Engineer: The target is the antirestriction protein KlcA from Xenorhabdus: MLSGIEPITKKEIRYDRMLAFLPRHFGHYFMNAETYLYNWMDRYAEDYNGDSYSYYELSNQSILICPDSGYSLWSENGSSFKDLSPEQVGITATLFLLNHFIFKTYEQEPKMSEQFSQKYEGLMDYGAGLGQEIWTPIRALID

The starting binder is a nanobody: QVQLQESGGGLVQPGGSLRLSCAASGTTYGPVVMGWYRQAPGKERELVASIFRLGQTKYAESVEGRFTISRDNVKNTLYLQMNSLKPEDTAMYYCRDGIRGSWGQGTQVTVSS

Predicted complex (target, then binder):
Amino acid sequence: MLSGIEPITKKEIRYDRMLAFLPRHFGHYFMNAETYLYNWMDRYAEDYNGDSYSYYELSNQSILICPDSGYSLWSENGSSFKDLSPEQVGITATLFLLNHFIFKTYEQEPKMSEQFSQKYEGLMDYGAGLGQEIWTPIRALID
Amino acid sequence: QVQLQESGGGLVQPGGSLRLSCAASGTTYGPVVMGWYRQAPGKERELVASIFRLGQTKYAESVEGRFTISRDNVKNTLYLQMNSLKPEDTAMYYCRDGIRGSWGQGTQVTVSS
């Protein structure tokens, strides 16, 4: 049971500090992380043709990157959902982003891989705390 | 404090099949990466297969095409389907949390006429 877990809050990174966000959290992979996110949105977000993004640091040391718009999403596991909110899209995309870098760093940079894994679990905790109506589509897309 | 419990081992004839299971507890969402390892008598423990939460897999060359790793993220359970078993597959099989390094207690697989 997850009762007793402190609420997880998010802090939006100011526009003038956004250039440091990806280097802070992805190190020397920061350009790869940016490319992965845009390619993921191109592939899995219906009618995506670019967007602006907001960046968040979570109180449990995780991260969240959200588009300004909502989108319908699909995933390779066969799930799809129409008209997800910007936050639902952001949580989903950020979870896929983090998983990719867990895999990419697992063998040669295990400390980095562990740090990405901790961020992945922290974002899962954040998403689950938003309530089942919000969380259930996200959970289905990443299962 | 991930706890791992293997099951499904046993005695089987060459060419037979077994399915191993590993239940993970002590974590809300299960380990991000899990793997099967094996250790034959007198040998070092070796990787058999690993799988990441979103489905990426790796296999040892000796088992590729015969063994299939999978996981059920709802049940937090890891599986190894072992087909076309050979006597050289005889070993103690261990489940492992690949990030935290926790091991299960092992389940014995014996392939013998």
């Amino acid at each position: 049971m997850l009762s007793g877990i402190e609420p997880i809050t998010k802090k939006e990174i100011r526009y003038d500090r956004m250039l440091a966000f990806l280097p802070r959290h992805f190190g020397h992979y920061f350009m790869n992380a940016e490319t992965y996110l845009y390619n993921w949105m191109d592939r899995y977000a219906e009618d995506y043709n670019g967007d602006s993004y907001s960046y968040y640091e979570l109180s449990n040391q995780s991260i969240l990157i959200c588009p300004d718009s909502g989108y319908s999403l699909w995933s390779e596991n066969g799930s799809s959902f129409k008209d997800l909110s910007p936050e639902q899209v952001g949580i989903t995309a950020t979870l896929f982003l983090l998983n990719h870098f867990i895999f990419k760093t697992y063998e040669q940079e295990p400390k980095m891989s562990e740090q990405f894994s901790q961020k992945y679990e922290g974002l899962m905790d954040y998403g689950a705390g938003l309530g089942q109506e919000i969380w259930t589509p996200i959970r289905a897309l990443i299962d | 404090q991930v706890q791992l419990q293997e099951s499904g081992g046993g005695l089987v004839q060459p060419g037979g099949s077994l399915r191993l299971s590993c239940a993970a507890s002590g974590t809300t969402y299960g380990p991000v990466v899990m793997g099967w390892y094996r250790q034959a008598p007198g040998k070092e423990r070796e990787l058999v297969a690993s799988i990441f939460r979103l489905g990426q897999t790796k296999y040892a060359e000796s088992v590729e095409g015969r063994f299939t790793i999978s996981r059920d993220n709802v049940k937090n359970t890891l599986y190894l389907q072992m087909n076309s078993l050979k006597p050289e597959d005889t070993a103690m099989y261990y489940c492992r949390d690949g990030i935290r390094g926790s091991w299960g207690q092992g389940t014995q697989v014996t392939v013998s006429s």

Where do they meet?

Analyst: On a mostly helical surface. The binder's CDR2 covers a hydrophobic patch including target Phe96, Ile102, Phe103 and Tyr106, while CDR1 and CDR3 reach the acidic Asp125 and Glu121. Numbering is sequential along each chain, not by an antibody scheme. All structures and binding outcomes here are computed, not measured. Each design is compared with the template, the leading sequence at that point.

Engineer: Take binder Phe52 to Tyr, in CDR2. The phenylalanine rests against target Ile102, Phe103 and Tyr106.

Analyst: That is predicted to be harmful, and the template stays. The design has no reliable modelled pose, so its contacts are unknown. A hydroxyl may be hard to accommodate in this greasy patch.

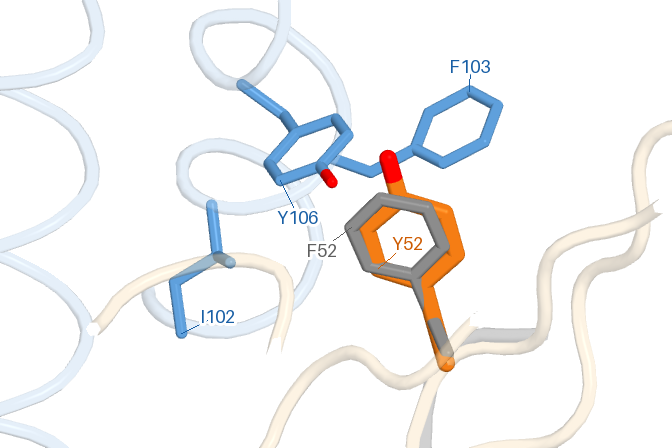
Phe52 to Tyr near Ile102, Phe103 and Tyr106, with the old side chain gray, the new one orange and target residues blue. The close-ups each come from a single predicted structure, whose polar contacts are dashed; only those that persist from model to model count as bonds in the text.

Engineer: What about Gln56 to Tyr, also in CDR2? The glutamine hydrogen-bonds to target Asn99 and touches Phe103.

Analyst: This design is predicted to bind more tightly and becomes the template. Tyrosine keeps Phe103, lies against target His100 and hydrogen-bonds to it. Binder Leu54 also gains contacts, including a backbone hydrogen bond to Asn99. A ring with a polar tip likely suits these aromatic neighbors.

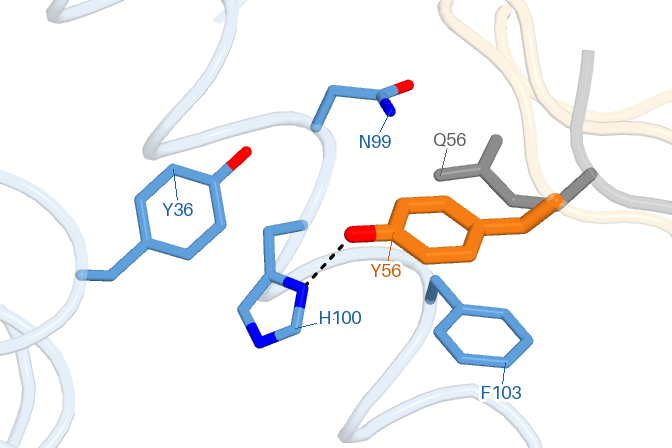
Gln56 to Tyr, with target Asn99, His100 and Phe103.

Engineer: Binder Ser50, in CDR2, has no lasting contact with the target. How does Ser50 to Arg fare?

Analyst: It is computed to be favorable and joins the template. Arginine reaches target Tyr106 and forms a salt bridge with Glu107, while binder Arg53 gains a hydrogen bond to Tyr120. Filling the space beside Tyr106 probably helps, and the charge may contribute.

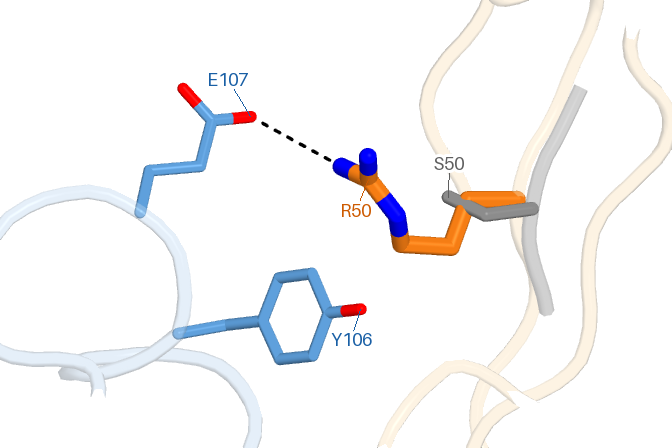
Ser50 to Arg, with target Tyr106 and Glu107.

Engineer: Consider Tyr29 to His in CDR1 with Leu54 to Ile in CDR2. The tyrosine touches target Met124 and hydrogen-bonds to Asp125. The leucine meets Leu95, Phe96, Asn99, Tyr120 and Ile142.

Analyst: The pair is predicted to be helpful, and both edits carry forward. Histidine preserves the tyrosine's interactions, and isoleucine keeps the leucine's except Leu95. Contacts are lost elsewhere too, so they don't explain the gain, and neither edit can be credited alone.

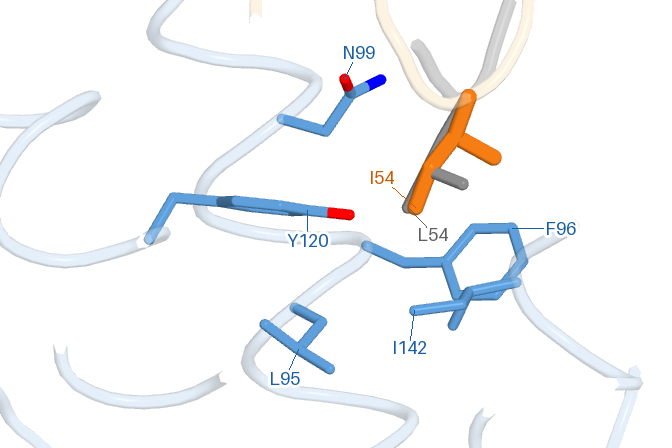
Leu54 to Ile, with target Leu95, Phe96, Asn99, Tyr120 and Ile142.

Engineer: And Arg50 to Ser with Tyr56 to Asn? The arginine engages target Tyr106 and Glu107, the tyrosine His100 and Phe103.

Analyst: That design is predicted to bind far more weakly, so the template stands. Serine only grazes Tyr106. Asparagine keeps Phe103 but trades His100 for Asn99, and binder framework Asn73 loses its backbone hydrogen bond to target Arg139. Both side chains are probably too short, though their effects can't be separated.

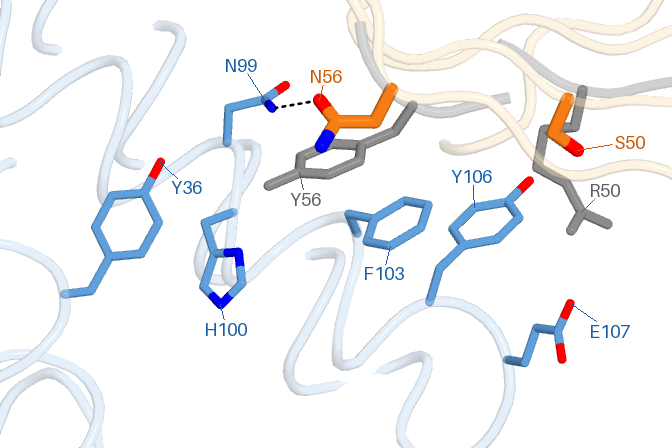
Tyr56 to Asn and Arg50 to Ser, with target Asn99, His100, Phe103, Tyr106 and Glu107.

Engineer: Binder Arg53, in CDR2, leans on target Tyr120, close to the similarly charged Arg139. What does Arg53 to Thr do?

Analyst: It is predicted to be harmless, but no improvement, so arginine stays. Threonine touches Asn99 and Tyr120, hydrogen-bonding to the latter. Relief from charge repulsion may be offset by losing the long side chain.

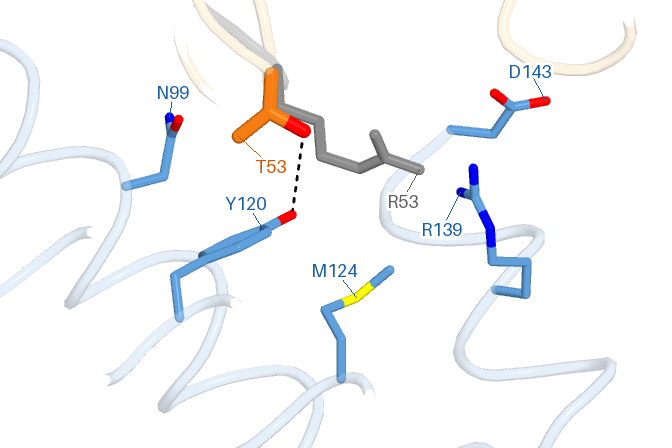
Arg53 to Thr, with target Asn99, Tyr120 and Arg139.

Engineer: Take Ile54 to Tyr. The isoleucine sits among target Phe96, Asn99, Tyr120 and Ile142, its backbone hydrogen-bonded to Asn99.

Analyst: The edit is computed to be unfavorable and is dropped. Tyrosine reaches the target backbone at Glu76 and Asn77 with hydrogen bonds, but leaves Tyr120. Those polar contacts apparently don't replace a compact hydrophobic fit.

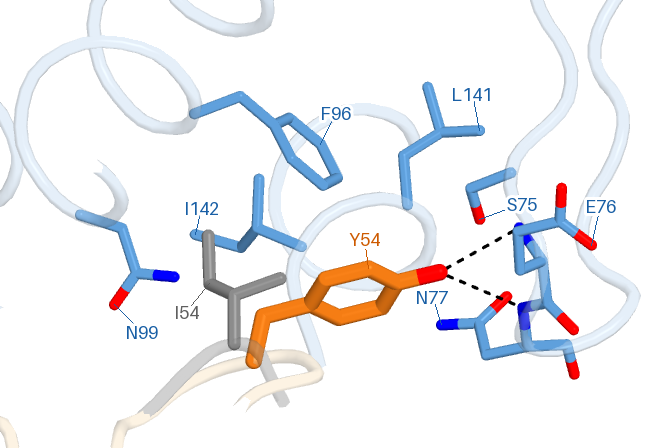
Ile54 to Tyr, with target Glu76, Asn77, Phe96, Asn99 and Ile142.

Engineer: How about Arg50 to Asn, where arginine lies along target Tyr106 and pairs with Glu107?

Analyst: This one is predicted to bind more weakly, and Arg50 remains. Asparagine hardly reaches Tyr106 and makes no salt bridge. Like serine, it seems too short.

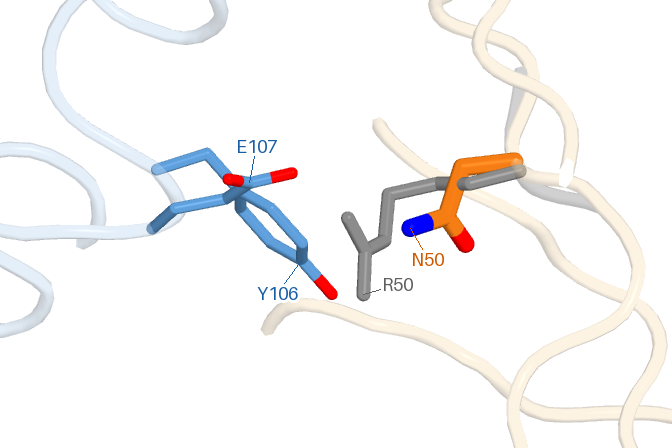
Arg50 to Asn, with target Tyr106 and Glu107.

Engineer: And Arg50 to His, from the same contacts with Tyr106 and Glu107?

Analyst: Histidine is predicted to be harmful and isn't kept. It meets Tyr106 but, being shorter and mostly uncharged, forms no bridge to Glu107. Merely touching Tyr106 appears insufficient.

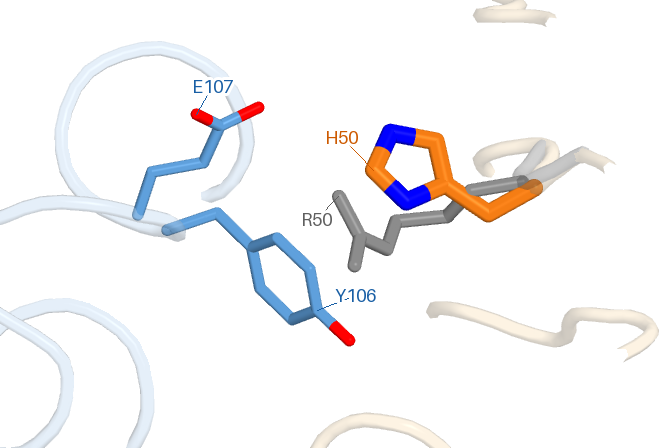
Arg50 to His, with target Tyr106 and Glu107.

Engineer: Consider Arg50 to Leu with Arg100 to Lys. Besides Arg50's hold on Tyr106 and Glu107, binder Arg100 in CDR3 forms a salt bridge with target Glu121.

Analyst: Together they are computed to be neutral, leaving the template unchanged. Leucine rests against Tyr106, and lysine finds no steady partner. Both salt bridges vanish, so neither looks indispensable. Leucine's hydrophobic contact may compensate, but the edits aren't seen separately.

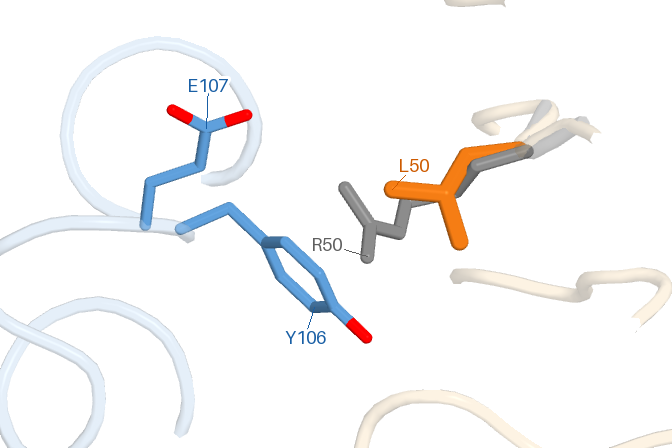
Arg50 to Leu, with target Tyr106 and Glu107.

Engineer: What of Ile54 to Met, in that pocket of target Phe96, Asn99, Tyr120 and Ile142?

Analyst: It is computed to be unfavorable, so isoleucine stays. Methionine keeps those neighbors and adds Leu95, but the backbone hydrogen bond to Asn99 goes, and binder Ile99 leaves target Glu114. A longer, flexible chain may seat the loop less well.

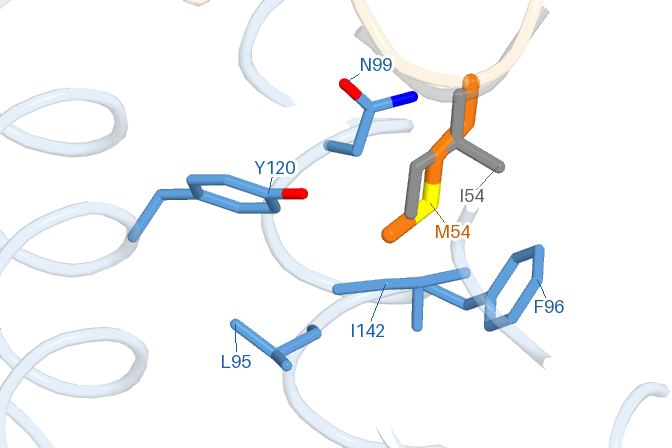
Ile54 to Met, with target Leu95, Phe96, Asn99, Tyr120 and Ile142.

Engineer: Take Arg53 to Leu, replacing the arginine that touches target Tyr120 near Arg139.

Analyst: That is predicted to be very harmful and is discarded. Leucine still touches Tyr120, but binder Asn73 loses its hydrogen bond to Arg139. Since threonine is tolerated, this position may need polarity more than charge.

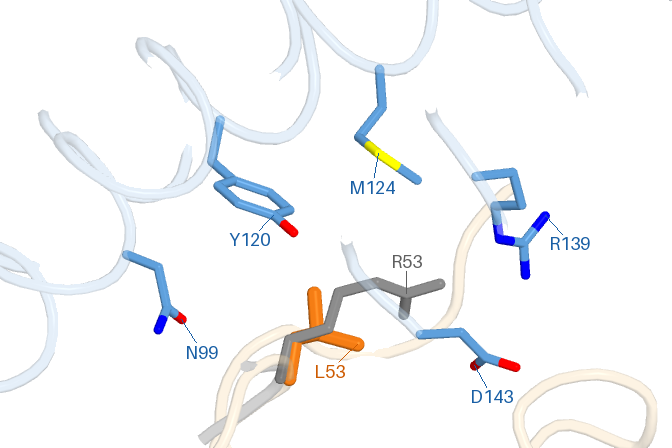
Arg53 to Leu, with target Tyr120 and Arg139.

Engineer: How does Tyr56 to Ile fare? The tyrosine contacts target Phe103 and hydrogen-bonds to His100.

Analyst: The design is predicted to bind much more weakly, and Tyr56 stays. Isoleucine retains only Phe103. Losing both the ring contact and the hydrogen bond with His100 is the likely cost.

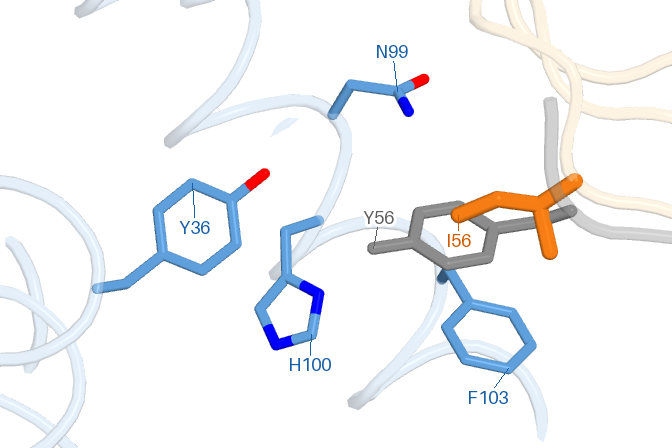
Tyr56 to Ile, with target His100 and Phe103.

Engineer: What about Arg53 to Phe with Tyr56 to Pro? The old residues touch target Tyr120, and His100 and Phe103, respectively.

Analyst: This combination is computed to be strongly unfavorable, and neither edit is kept. Phenylalanine spreads across Tyr120, Met124, Arg139 and Ile142, while proline holds only Phe103 and binder Lys58 loses its packing against Glu107. Lost polarity at 53, the missing His100 contact or proline's rigid backbone could each contribute.

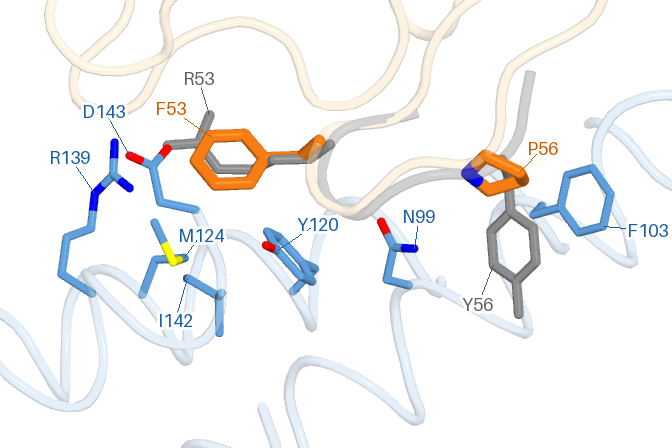
Arg53 to Phe and Tyr56 to Pro, with target Phe103, Tyr120, Met124, Arg139 and Ile142.

Engineer: Consider Phe52 to Ile, where the ring meets target Ile102, Phe103 and Tyr106.

Analyst: The edit is predicted to be highly harmful, so the template holds. Isoleucine keeps Ile102 and Phe103 but misses Tyr106. Taken with the tyrosine result, this suggests the patch needs a full, nonpolar ring.

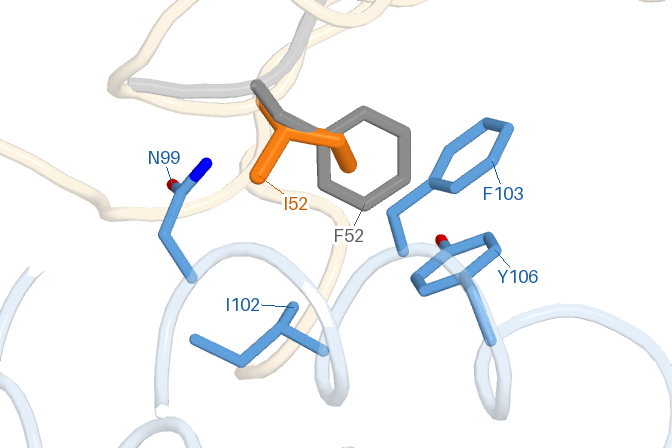
Phe52 to Ile, with target Ile102, Phe103 and Tyr106.

Engineer: And Tyr56 to Leu, again starting from contacts with target His100 and Phe103?

Analyst: It is predicted to bind far more weakly and is set aside. Leucine touches only Phe103, binder Ile54 loses its backbone hydrogen bond to Asn99, and binder Ile99 leaves Glu114. Hydrophobic bulk alone apparently can't replace tyrosine.

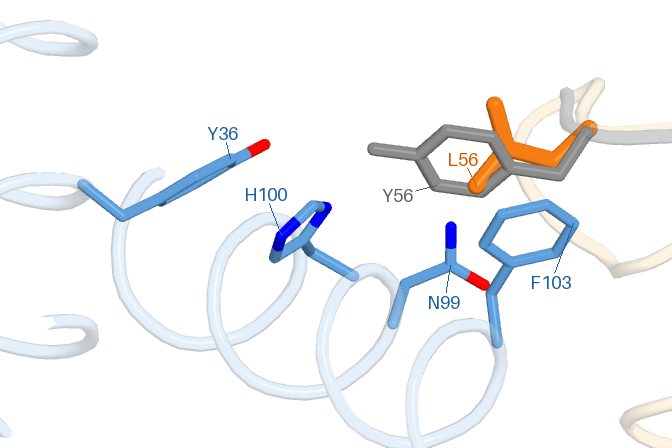
Tyr56 to Leu, with target His100 and Phe103.

Engineer: Which design comes out on top?

Analyst: The one carrying Tyr29 to His, Ser50 to Arg, Leu54 to Ile and Gln56 to Tyr. It has a confidently modelled interface and is predicted to bind far more tightly than the start: QVQLQESGGGLVQPGGSLRLSCAASGTTHGPVVMGWYRQAPGKERELVARIFRIGYTKYAESVEGRFTISRDNVKNTLYLQMNSLKPEDTAMYYCRDGIRGSWGQGTQVTVSS

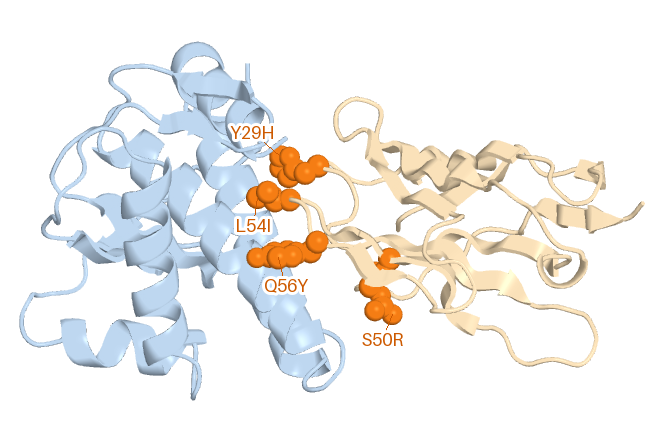
The whole final complex, with the target pale blue, the binder pale orange and side chains that differ from the start as orange spheres.

Engineer: So what does this target want from a binder?

Analyst: The predictions favor an interface carried by CDR2: phenylalanine at binder position 52 against target Ile102, Phe103 and Tyr106, compact isoleucine at 54 near Phe96 and Tyr120, and tyrosine at 56 to reach His100. Position 50 favors arginine beside Tyr106 and Glu107, though leucine may serve, and 53 favors a polar residue such as arginine or threonine. Around this core, binder His29 meets Asp125, Lys58 pairs with Glu107, and CDR3 contacts Tyr106 and Glu121. The predictions argue against serine, asparagine or histidine at 50, tyrosine or isoleucine at 52, leucine at 53, longer side chains at 54, and giving up the tyrosine at 56.